User: The target is a response regulator transcription factor from Pseudomonadota.

Target sequence: MLKVVIIDGNSITRNLLSTLLVAGGHDVIGDSNTSDAGLARAIKLQPQIVCIDIGETSDQGFGMLDLLRESLPKALIFLVSGNMDPAIVQGASQRGIHGFIVKPFNPVTVQTIIRNAILKIARQQQARATAATEAATPNVKPIEDAR

Starting binder: MFVSVKVTPEQLEDFLRVFLKFEENYPEVFVFPVYLKGKDGEPYSIVYIQAEKEDMKKLFKSLKENGKGDYAEPTVYGNEKLN

Here is the predicted structure of the unmutated complex.
């Protein structure tokens, strides 16, 4: 069970996605519109997952993703859109988005997208922990340099 | 370089299996499947790939050598060419 915030200008969309995420075992702790105040409230809740629709592709929309990545560096960010053209996907992926959810929502697909991103992060964290252990020499304790 | 490949659900499973091994040696290659539904209601995906040109070539070579094949021709975005 992970804490989720939904950010979308459409309240019907927020309610539908919330229902799907709750049914999937996630804890939807808030939702907001895409205003500056809405984003600030969402960030204050410190969610583990953000589902955000930035609207049309624009510098302002991509700026919202930049803010979320900066303010919530450990959160999983999923872009929600009714239109996933290549420019949207490229711009969002360059900003570190963890997945893409296409409207209209399919409950099974939404759960699959989120589960796969969680599993990928877990595998990456295990790989880093294993590599750190294997990098230690048997004759000398690893010196943790102040890097 | 940014490319995409349209895949069936079976092709996506094969793609991701190959990519999981591939990414162990190529951590700067990023893959983003987008799950879609066709006009007939049948599921398909567009797999978007972001990588340097040489790594992109190696990915598609690995798919050909280690995958089940029959992937559609990739769509290349921007001014770069894959071949």
């Amino acid at each position: 069970m992970l804490k989720v915030v939904i950010i979308d200008g459409n309240s019907i969309t927020r309610n539908l996605l919330s229902t799907l995420l709750v049914a999937g075992g996630h804890d939807v702790i808030g939702d907001s519109n895409t205003s500056d105040a809405g984003l600030a409230r969402a960030i204050k809740l410190q969610p583990q997952i953000v589902c955000i629709d930035i609207g049309e592709t624009s510098d302002q929309g991509f700026g919202m993703l930049d803010l979320l990545r900066e303010s919530l560096p450990k959160a999983l960010i999923f872009l929600v859109s009714g239109n996933m053209d290549p420019a949207i996907v490229q711009g969002a992926s360059q900003r570190g988005i963890h997945g893409f959810i296409v409207k209209p929502f399919n409950p099974v697909t939404v759960q699959t997208i989120i589960r796969n991103a969680i599993l990928k992060i877990a595998r990456q964290q295990q790989a880093r922990a294993t590599a750190a252990t294997e990098a230690a020499t048997p004759n000398v304790k690893p010196i943790e340099d102040a890097r | 370089m940014f490319v995409s490949v349209k895949v069936t659900p079976e092709q996506l499973e094969d793609f991701l299996r190959v990519f999981l091994k591939f990414e162990e040696n190529y951590p700067e290659v990023f893959v983003f499947p987008v799950y879609l539904k066709g006009k007939d209601g049948e599921p398909y995906s567009i797999v978007y790939i972001q990588a340097e040109k040489e790594d992109m070539k190696k990915l598609f070579k690995s798919l050909k050598e280690n995958g089940k094949g029959d992937y559609a021709e990739p769509t290349v975005y921007g001014n770069e060419k894959l071949n």

Every structure and effect discussed here is predicted, with no input from binding measurements.

Does Gln50Leu undermine what the starting binder already does well?

Model: Yes, it is predicted to undermine binding. The binder's Gln50, on strand 3, only grazes target Gln90, yet with leucine there is no reliable placement on the target. A polar side chain may suit that polar neighbour better. The starting binder remains the current lead.

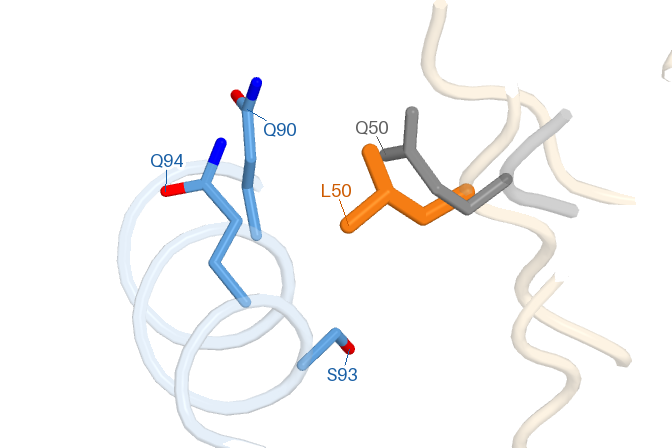
Gln50Leu near target Gln90, Ser93 and Gln94, with the old side chain gray, the new one orange and target residues blue. Dashes in these pictures mark polar contacts in a single prediction; the text counts only contacts that most of the models share.

User: Is binding diminished in the Phe32Met+Val34Met mutant?

Model: Yes, predicted binding is diminished. On binder strand 2, Phe32 rests against target Ser93 and Phe100, and Val34 against target Met84 and Phe100. The mutant's position is uncertain. Flexible methionines may define this surface less well, though neither can be blamed individually.

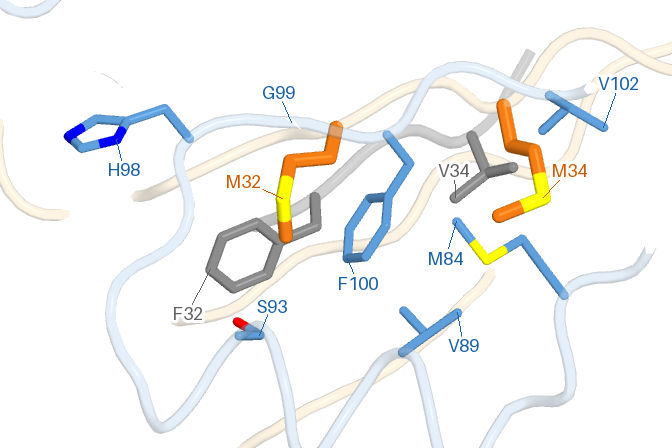
Phe32Met+Val34Met beside target Met84, Ser93 and Phe100.

User: If the binder carried Val34Trp, would binding get stronger?

Model: No, it is expected to stay about the same, so valine is kept. Tryptophan retains target Met84 and trades Phe100 for Asn83 and Val102. The binder shifts: its Phe30 reaches target Phe100, its Phe32 leaves target Ser93 for Met84 and Val89, and its Tyr35 loses target Thr109 and Ile113. Gains and losses appear to cancel.

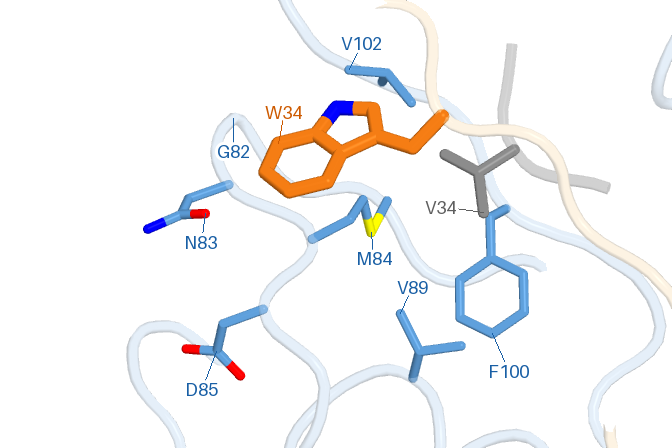
Val34Trp among target Asn83, Met84, Phe100 and Val102.

User: Does Leu36Phe undermine the current lead?

Model: Yes, the prediction is that it does. Leu36, on binder strand 2, sits against target Val102, and phenylalanine leaves no dependable bound arrangement. Both are hydrophobic, so the difficulty may be the shape of a rigid ring.

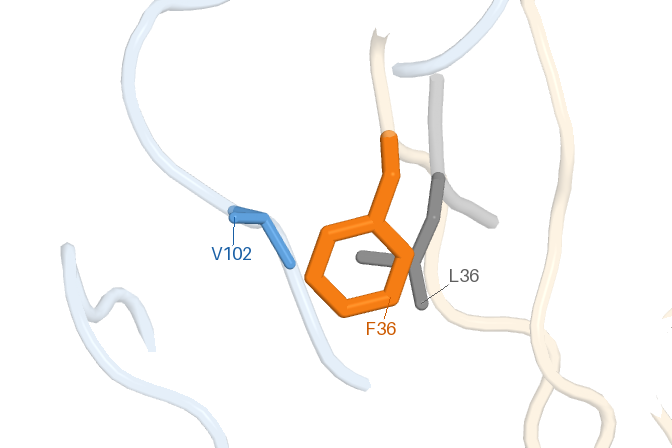
Leu36Phe next to target Val102.

User: Is binding diminished with Leu36Tyr+Lys37Asn+Tyr48Met?

Model: Yes, computed binding falls, and the new contacts are uncertain. A ring again replaces the leucine facing target Val102, while binder strand 3 loses the Tyr48 ring that covers target Pro86 and Val89. Either could matter more than replacing the binder's Lys37, which has no lasting target contact.

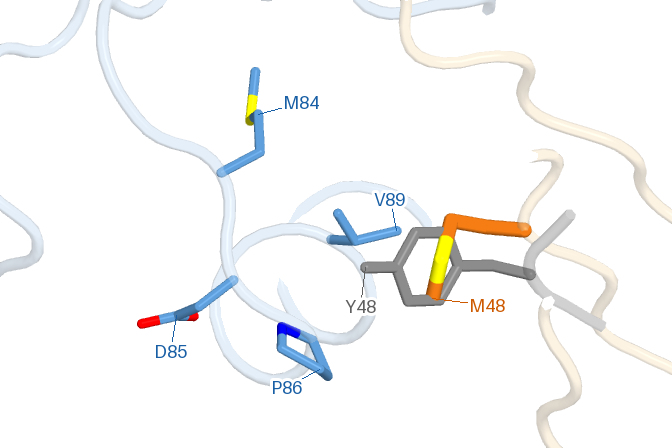
Tyr48Met beside target Pro86 and Val89.

User: Would Phe32Val+Tyr35Phe make binding stronger?

Model: No, it is predicted to weaken instead, with no clear binding position. Valine offers less surface than phenylalanine to target Ser93 and Phe100. Binder residue 35, previously against target Thr109 and Ile113, keeps its ring but loses its hydroxyl. The two effects cannot be separated.

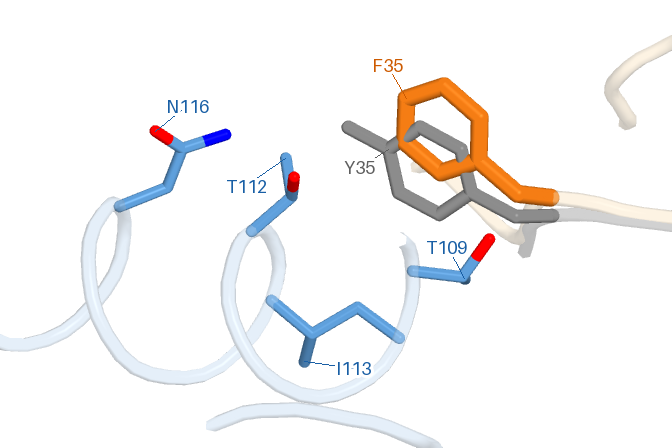
Tyr35Phe, overlaid on the earlier design's pose, near target Thr109 and Ile113.

User: Does Leu20Ile undermine what the current lead does well?

Model: No, it is predicted to build on it. Leu20, on binder helix 1, has no consistent target contact, whereas isoleucine lies against target Arg123. Branching closer to the backbone may help it meet the hydrocarbon part of the arginine. This mutant becomes the current lead.

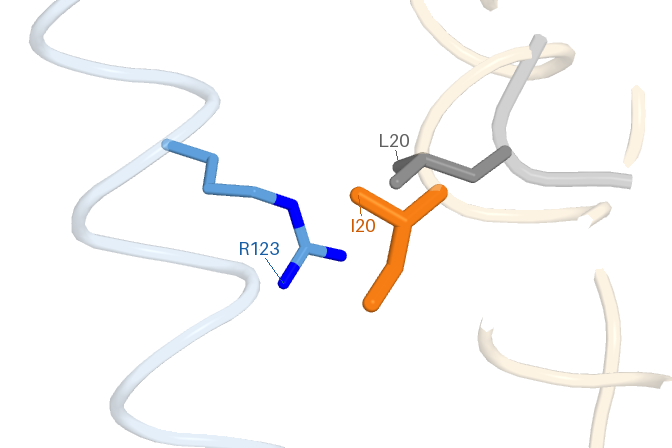
Leu20Ile beside target Arg123.

User: Is binding diminished in Phe2Arg+Glu24Ile+Phe32Tyr?

Model: Yes, predicted binding is greatly diminished, and no trustworthy complex emerges. Phe2, on binder strand 1, covers target Pro86, Val89 and Gln90, a largely nonpolar patch that may suit arginine poorly. The binder's Glu24 has no regular target partner, and residue 32 stays aromatic, but no substitution is isolated here.

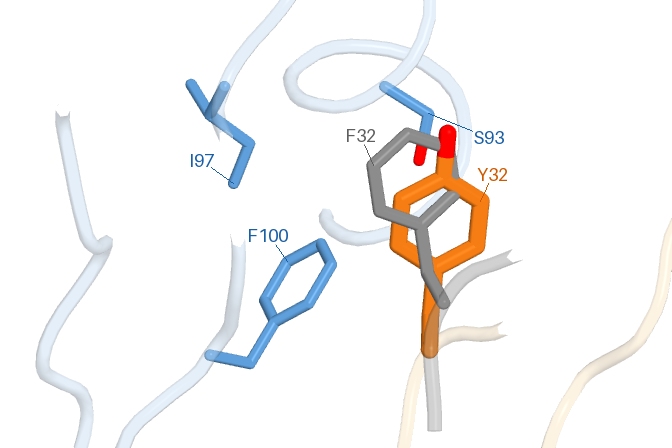
Phe32Tyr near target Ser93, Ile97 and Phe100.

User: If the binder carried Ile20Val+Glu23Asp, would it bind more strongly?

Model: No, it is expected to bind far more weakly. Both helix 1 residues engage target Arg123, Ile20 through packing and Glu23 through a salt bridge. Each replacement keeps the chemistry but is a carbon shorter, so reach may be the problem, although the mutant's placement is too doubtful to show it.

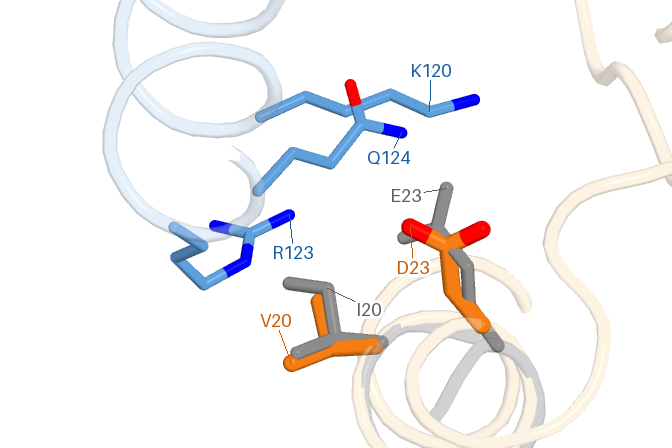
Ile20Val+Glu23Asp near target Lys120, Arg123 and Gln124.

User: Does Glu23Met+Tyr35Ser undermine the current lead?

Model: Yes, severely, according to the prediction, which finds no convincing bound position. Methionine cannot form the salt bridge to target Arg123, and serine lacks the ring that lies on target Thr109 and Ile113. Either loss could contribute.

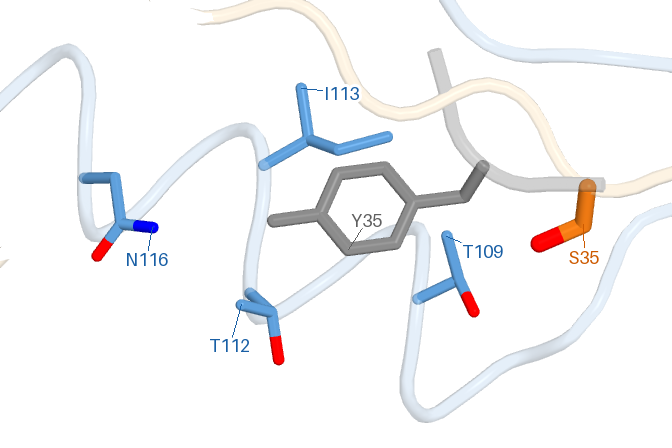
Tyr35Ser beside target Thr109, Thr112, Ile113 and Asn116.

User: Is binding diminished with Asp40Ser+Lys61Glu+Tyr77Phe?

Model: Yes, modelled binding drops sharply, and the interface is unresolved. The binder's loop residue Asp40 and helix 2 residue Lys61 have no persistent target contacts. Its Tyr77, on strand 4, meets target Pro86, and phenylalanine preserves the ring. These contacts do not explain so large a drop.

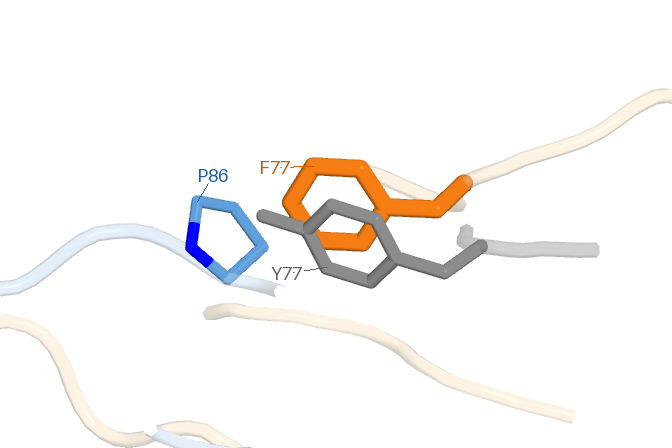
Tyr77Phe next to target Pro86.

User: Would Phe2Met+Phe32Tyr+Pro74Lys strengthen binding?

Model: No, predicted binding weakens greatly, leaving the new contacts unclear. Methionine removes the ring facing target Pro86, Val89 and Gln90, tyrosine adds a hydroxyl to the ring by target Ser93 and Phe100, and lysine may loosen a binder loop that makes no steady target contact. Their shares are unknown.

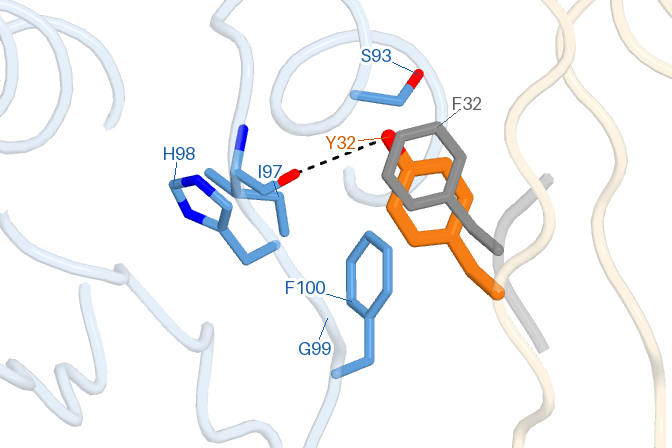
Phe32Tyr among target Ser93, Ile97, His98 and Phe100.

User: Does Leu16Glu+Phe32Tyr undermine what the current lead does well?

Model: No, it builds on it in the prediction and becomes the current lead. Binder residue 16, on helix 1, only brushes target Asn116 before and after, and Tyr32 keeps the packing on target Ser93 and Phe100, so the contacts leave the gain unexplained. Tyrosine can evidently be accommodated, which suggests that its companions drove the two earlier losses.

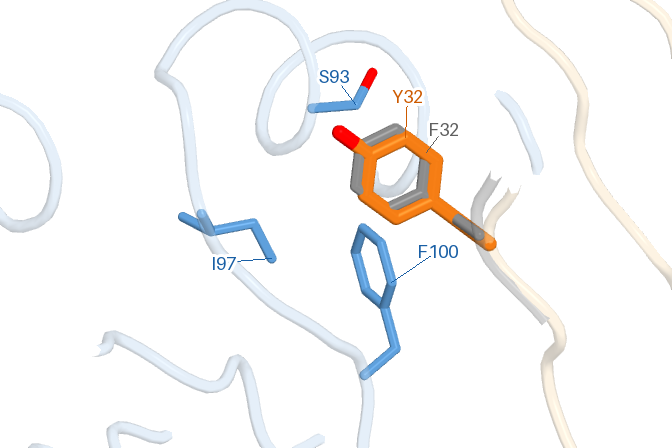
Phe32Tyr beside target Ser93, Ile97 and Phe100.

User: Is binding diminished in the Phe2Leu+Phe30Glu+Gln50Glu mutant?

Model: Yes, computed binding is much diminished, despite new polar contacts. Binder residue 30, previously without a steady partner, forms a salt bridge with target Lys120. The binder's Glu50 hydrogen-bonds to target Gln90, and its Tyr32 to target Ser93 and the Ile97 backbone.

However, the binder's Leu2 keeps only target Pro86, losing Val89 and Gln90, and target Val102 passes from binder Leu36 to Val34. Polar groups must shed water to pair, so the new bonds may not repay the lost packing.

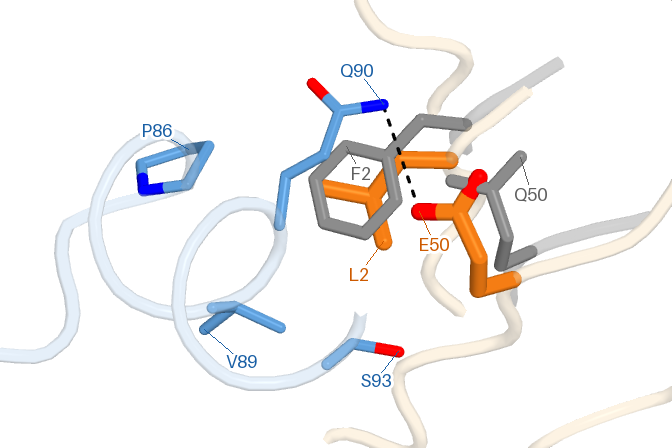
Phe2Leu+Gln50Glu near target Pro86, Val89 and Gln90.

User: If the binder carried Tyr32Glu+Pro33Arg, would binding get stronger?

Model: No, it is predicted to become far weaker, with no settled placement. Glutamate puts a charge where a ring meets target Ser93 and Phe100, probably a poor exchange. The binder's Pro33 has no stable target contact, but replacing it could also reshape strand 2.

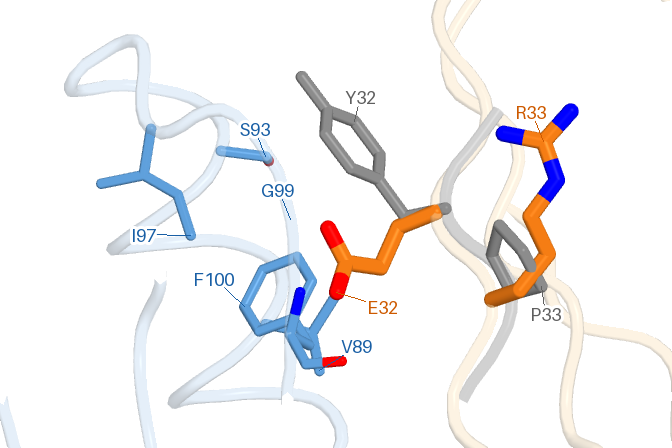
Tyr32Glu+Pro33Arg, overlaid on the earlier design's pose, near target Ser93 and Phe100.

User: Does Glu23Tyr+Tyr48Asp undermine the current lead?

Model: Yes, modelled binding suffers heavily, and the mutant cannot be placed reliably. It gives up the charge that pairs with target Arg123 and the ring that covers target Pro86 and Val89. A small, charged aspartate seems ill suited to that nonpolar patch, though both substitutions may hurt.

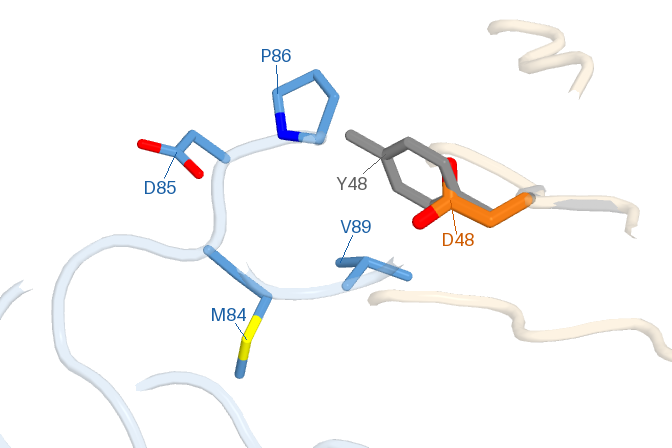
Tyr48Asp, overlaid on the earlier design's pose, near target Pro86 and Val89.

User: Is binding diminished with Phe30Leu+Tyr32Phe+Ala72Pro?

Model: No, predicted binding is enhanced, and this becomes the current lead. The binder's restored Phe32 meets target Ile97 and His98 as well as Ser93 and Phe100. Its Leu30 lightly touches target Ser93, where Phe30 has no steady contact, and loop residue 72 engages the target in neither form. A smaller neighbour may let the ring settle more fully, and proline may stiffen the loop, but the credit belongs to the set.

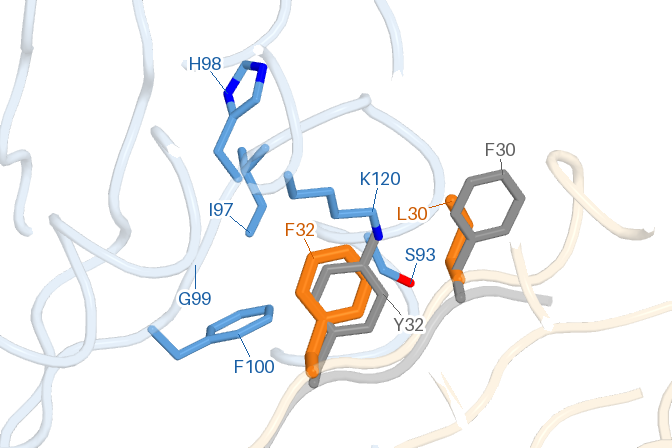
Phe30Leu+Tyr32Phe among target Ser93, Ile97, His98 and Phe100.

User: Would Val7Ala+Ser45Ala make binding stronger?

Model: No, it is expected to weaken instead. These binder positions, on strands 1 and 3, have no sustained target contact before or after, so the interface offers no explanation. Smaller side chains might support the binder's own sheet less well.

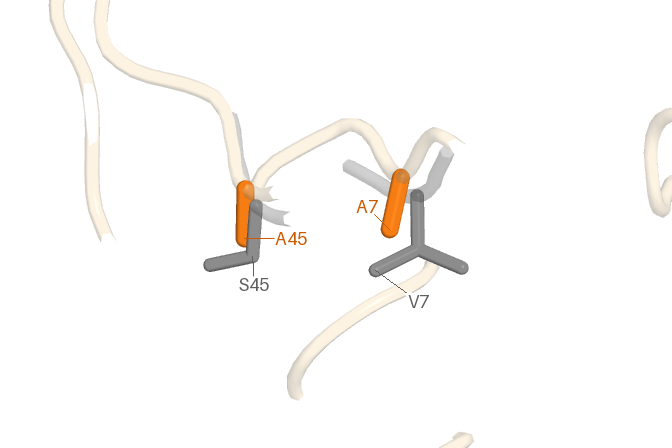
Val7Ala+Ser45Ala, with no target residue close enough to draw.

User: Which design comes out best, and what does this target want from a binder?

Model: The best carries Leu16Glu+Leu20Ile+Phe30Leu+Ala72Pro. It is predicted to bind far better than the start, with a confidently modelled interface.

Final binder: MFVSVKVTPEQLEDFERVFIKFEENYPEVLVFPVYLKGKDGEPYSIVYIQAEKEDMKKLFKSLKENGKGDYPEPTVYGNEKLN

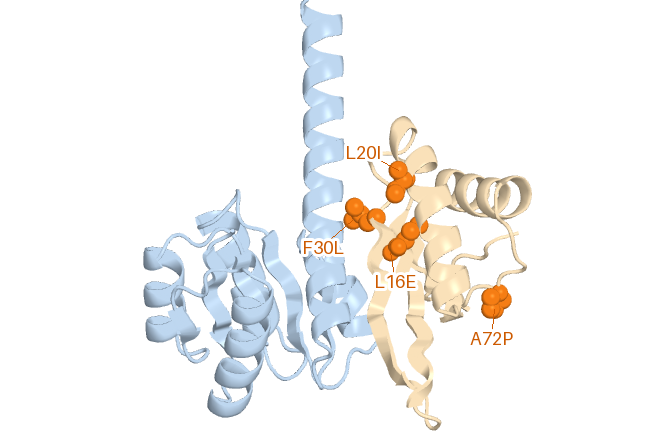
The final complex, with the target pale blue, the binder pale orange and side chains that differ from the start as orange spheres.

The predictions favor a largely hydrophobic sheet face. The binder's aromatic Phe2, Tyr48 and Tyr77 gather around target Pro86, with the first two also covering target Val89. Binder position 32 does best with a ring against target Ser93 and Phe100, and its Tyr35 supplies another against target Thr109 and Ile113. The binder's Val34 meets target Met84 and Phe100, with tryptophan tolerated but no better, while its aliphatic Leu36 suits target Val102. On helix 1, they favor Ile20 for packing and Glu23 for a salt bridge, both with target Arg123.

They disfavor a ring at binder position 36 and leucine at 50. With less certainty, because the substitutions come in groups, they also argue against removing the rings at 2, 32, 35 and 48, shortening the side chains at 20 and 23, trimming those at 7 and 45, or trading nonpolar packing for extra polar bonds.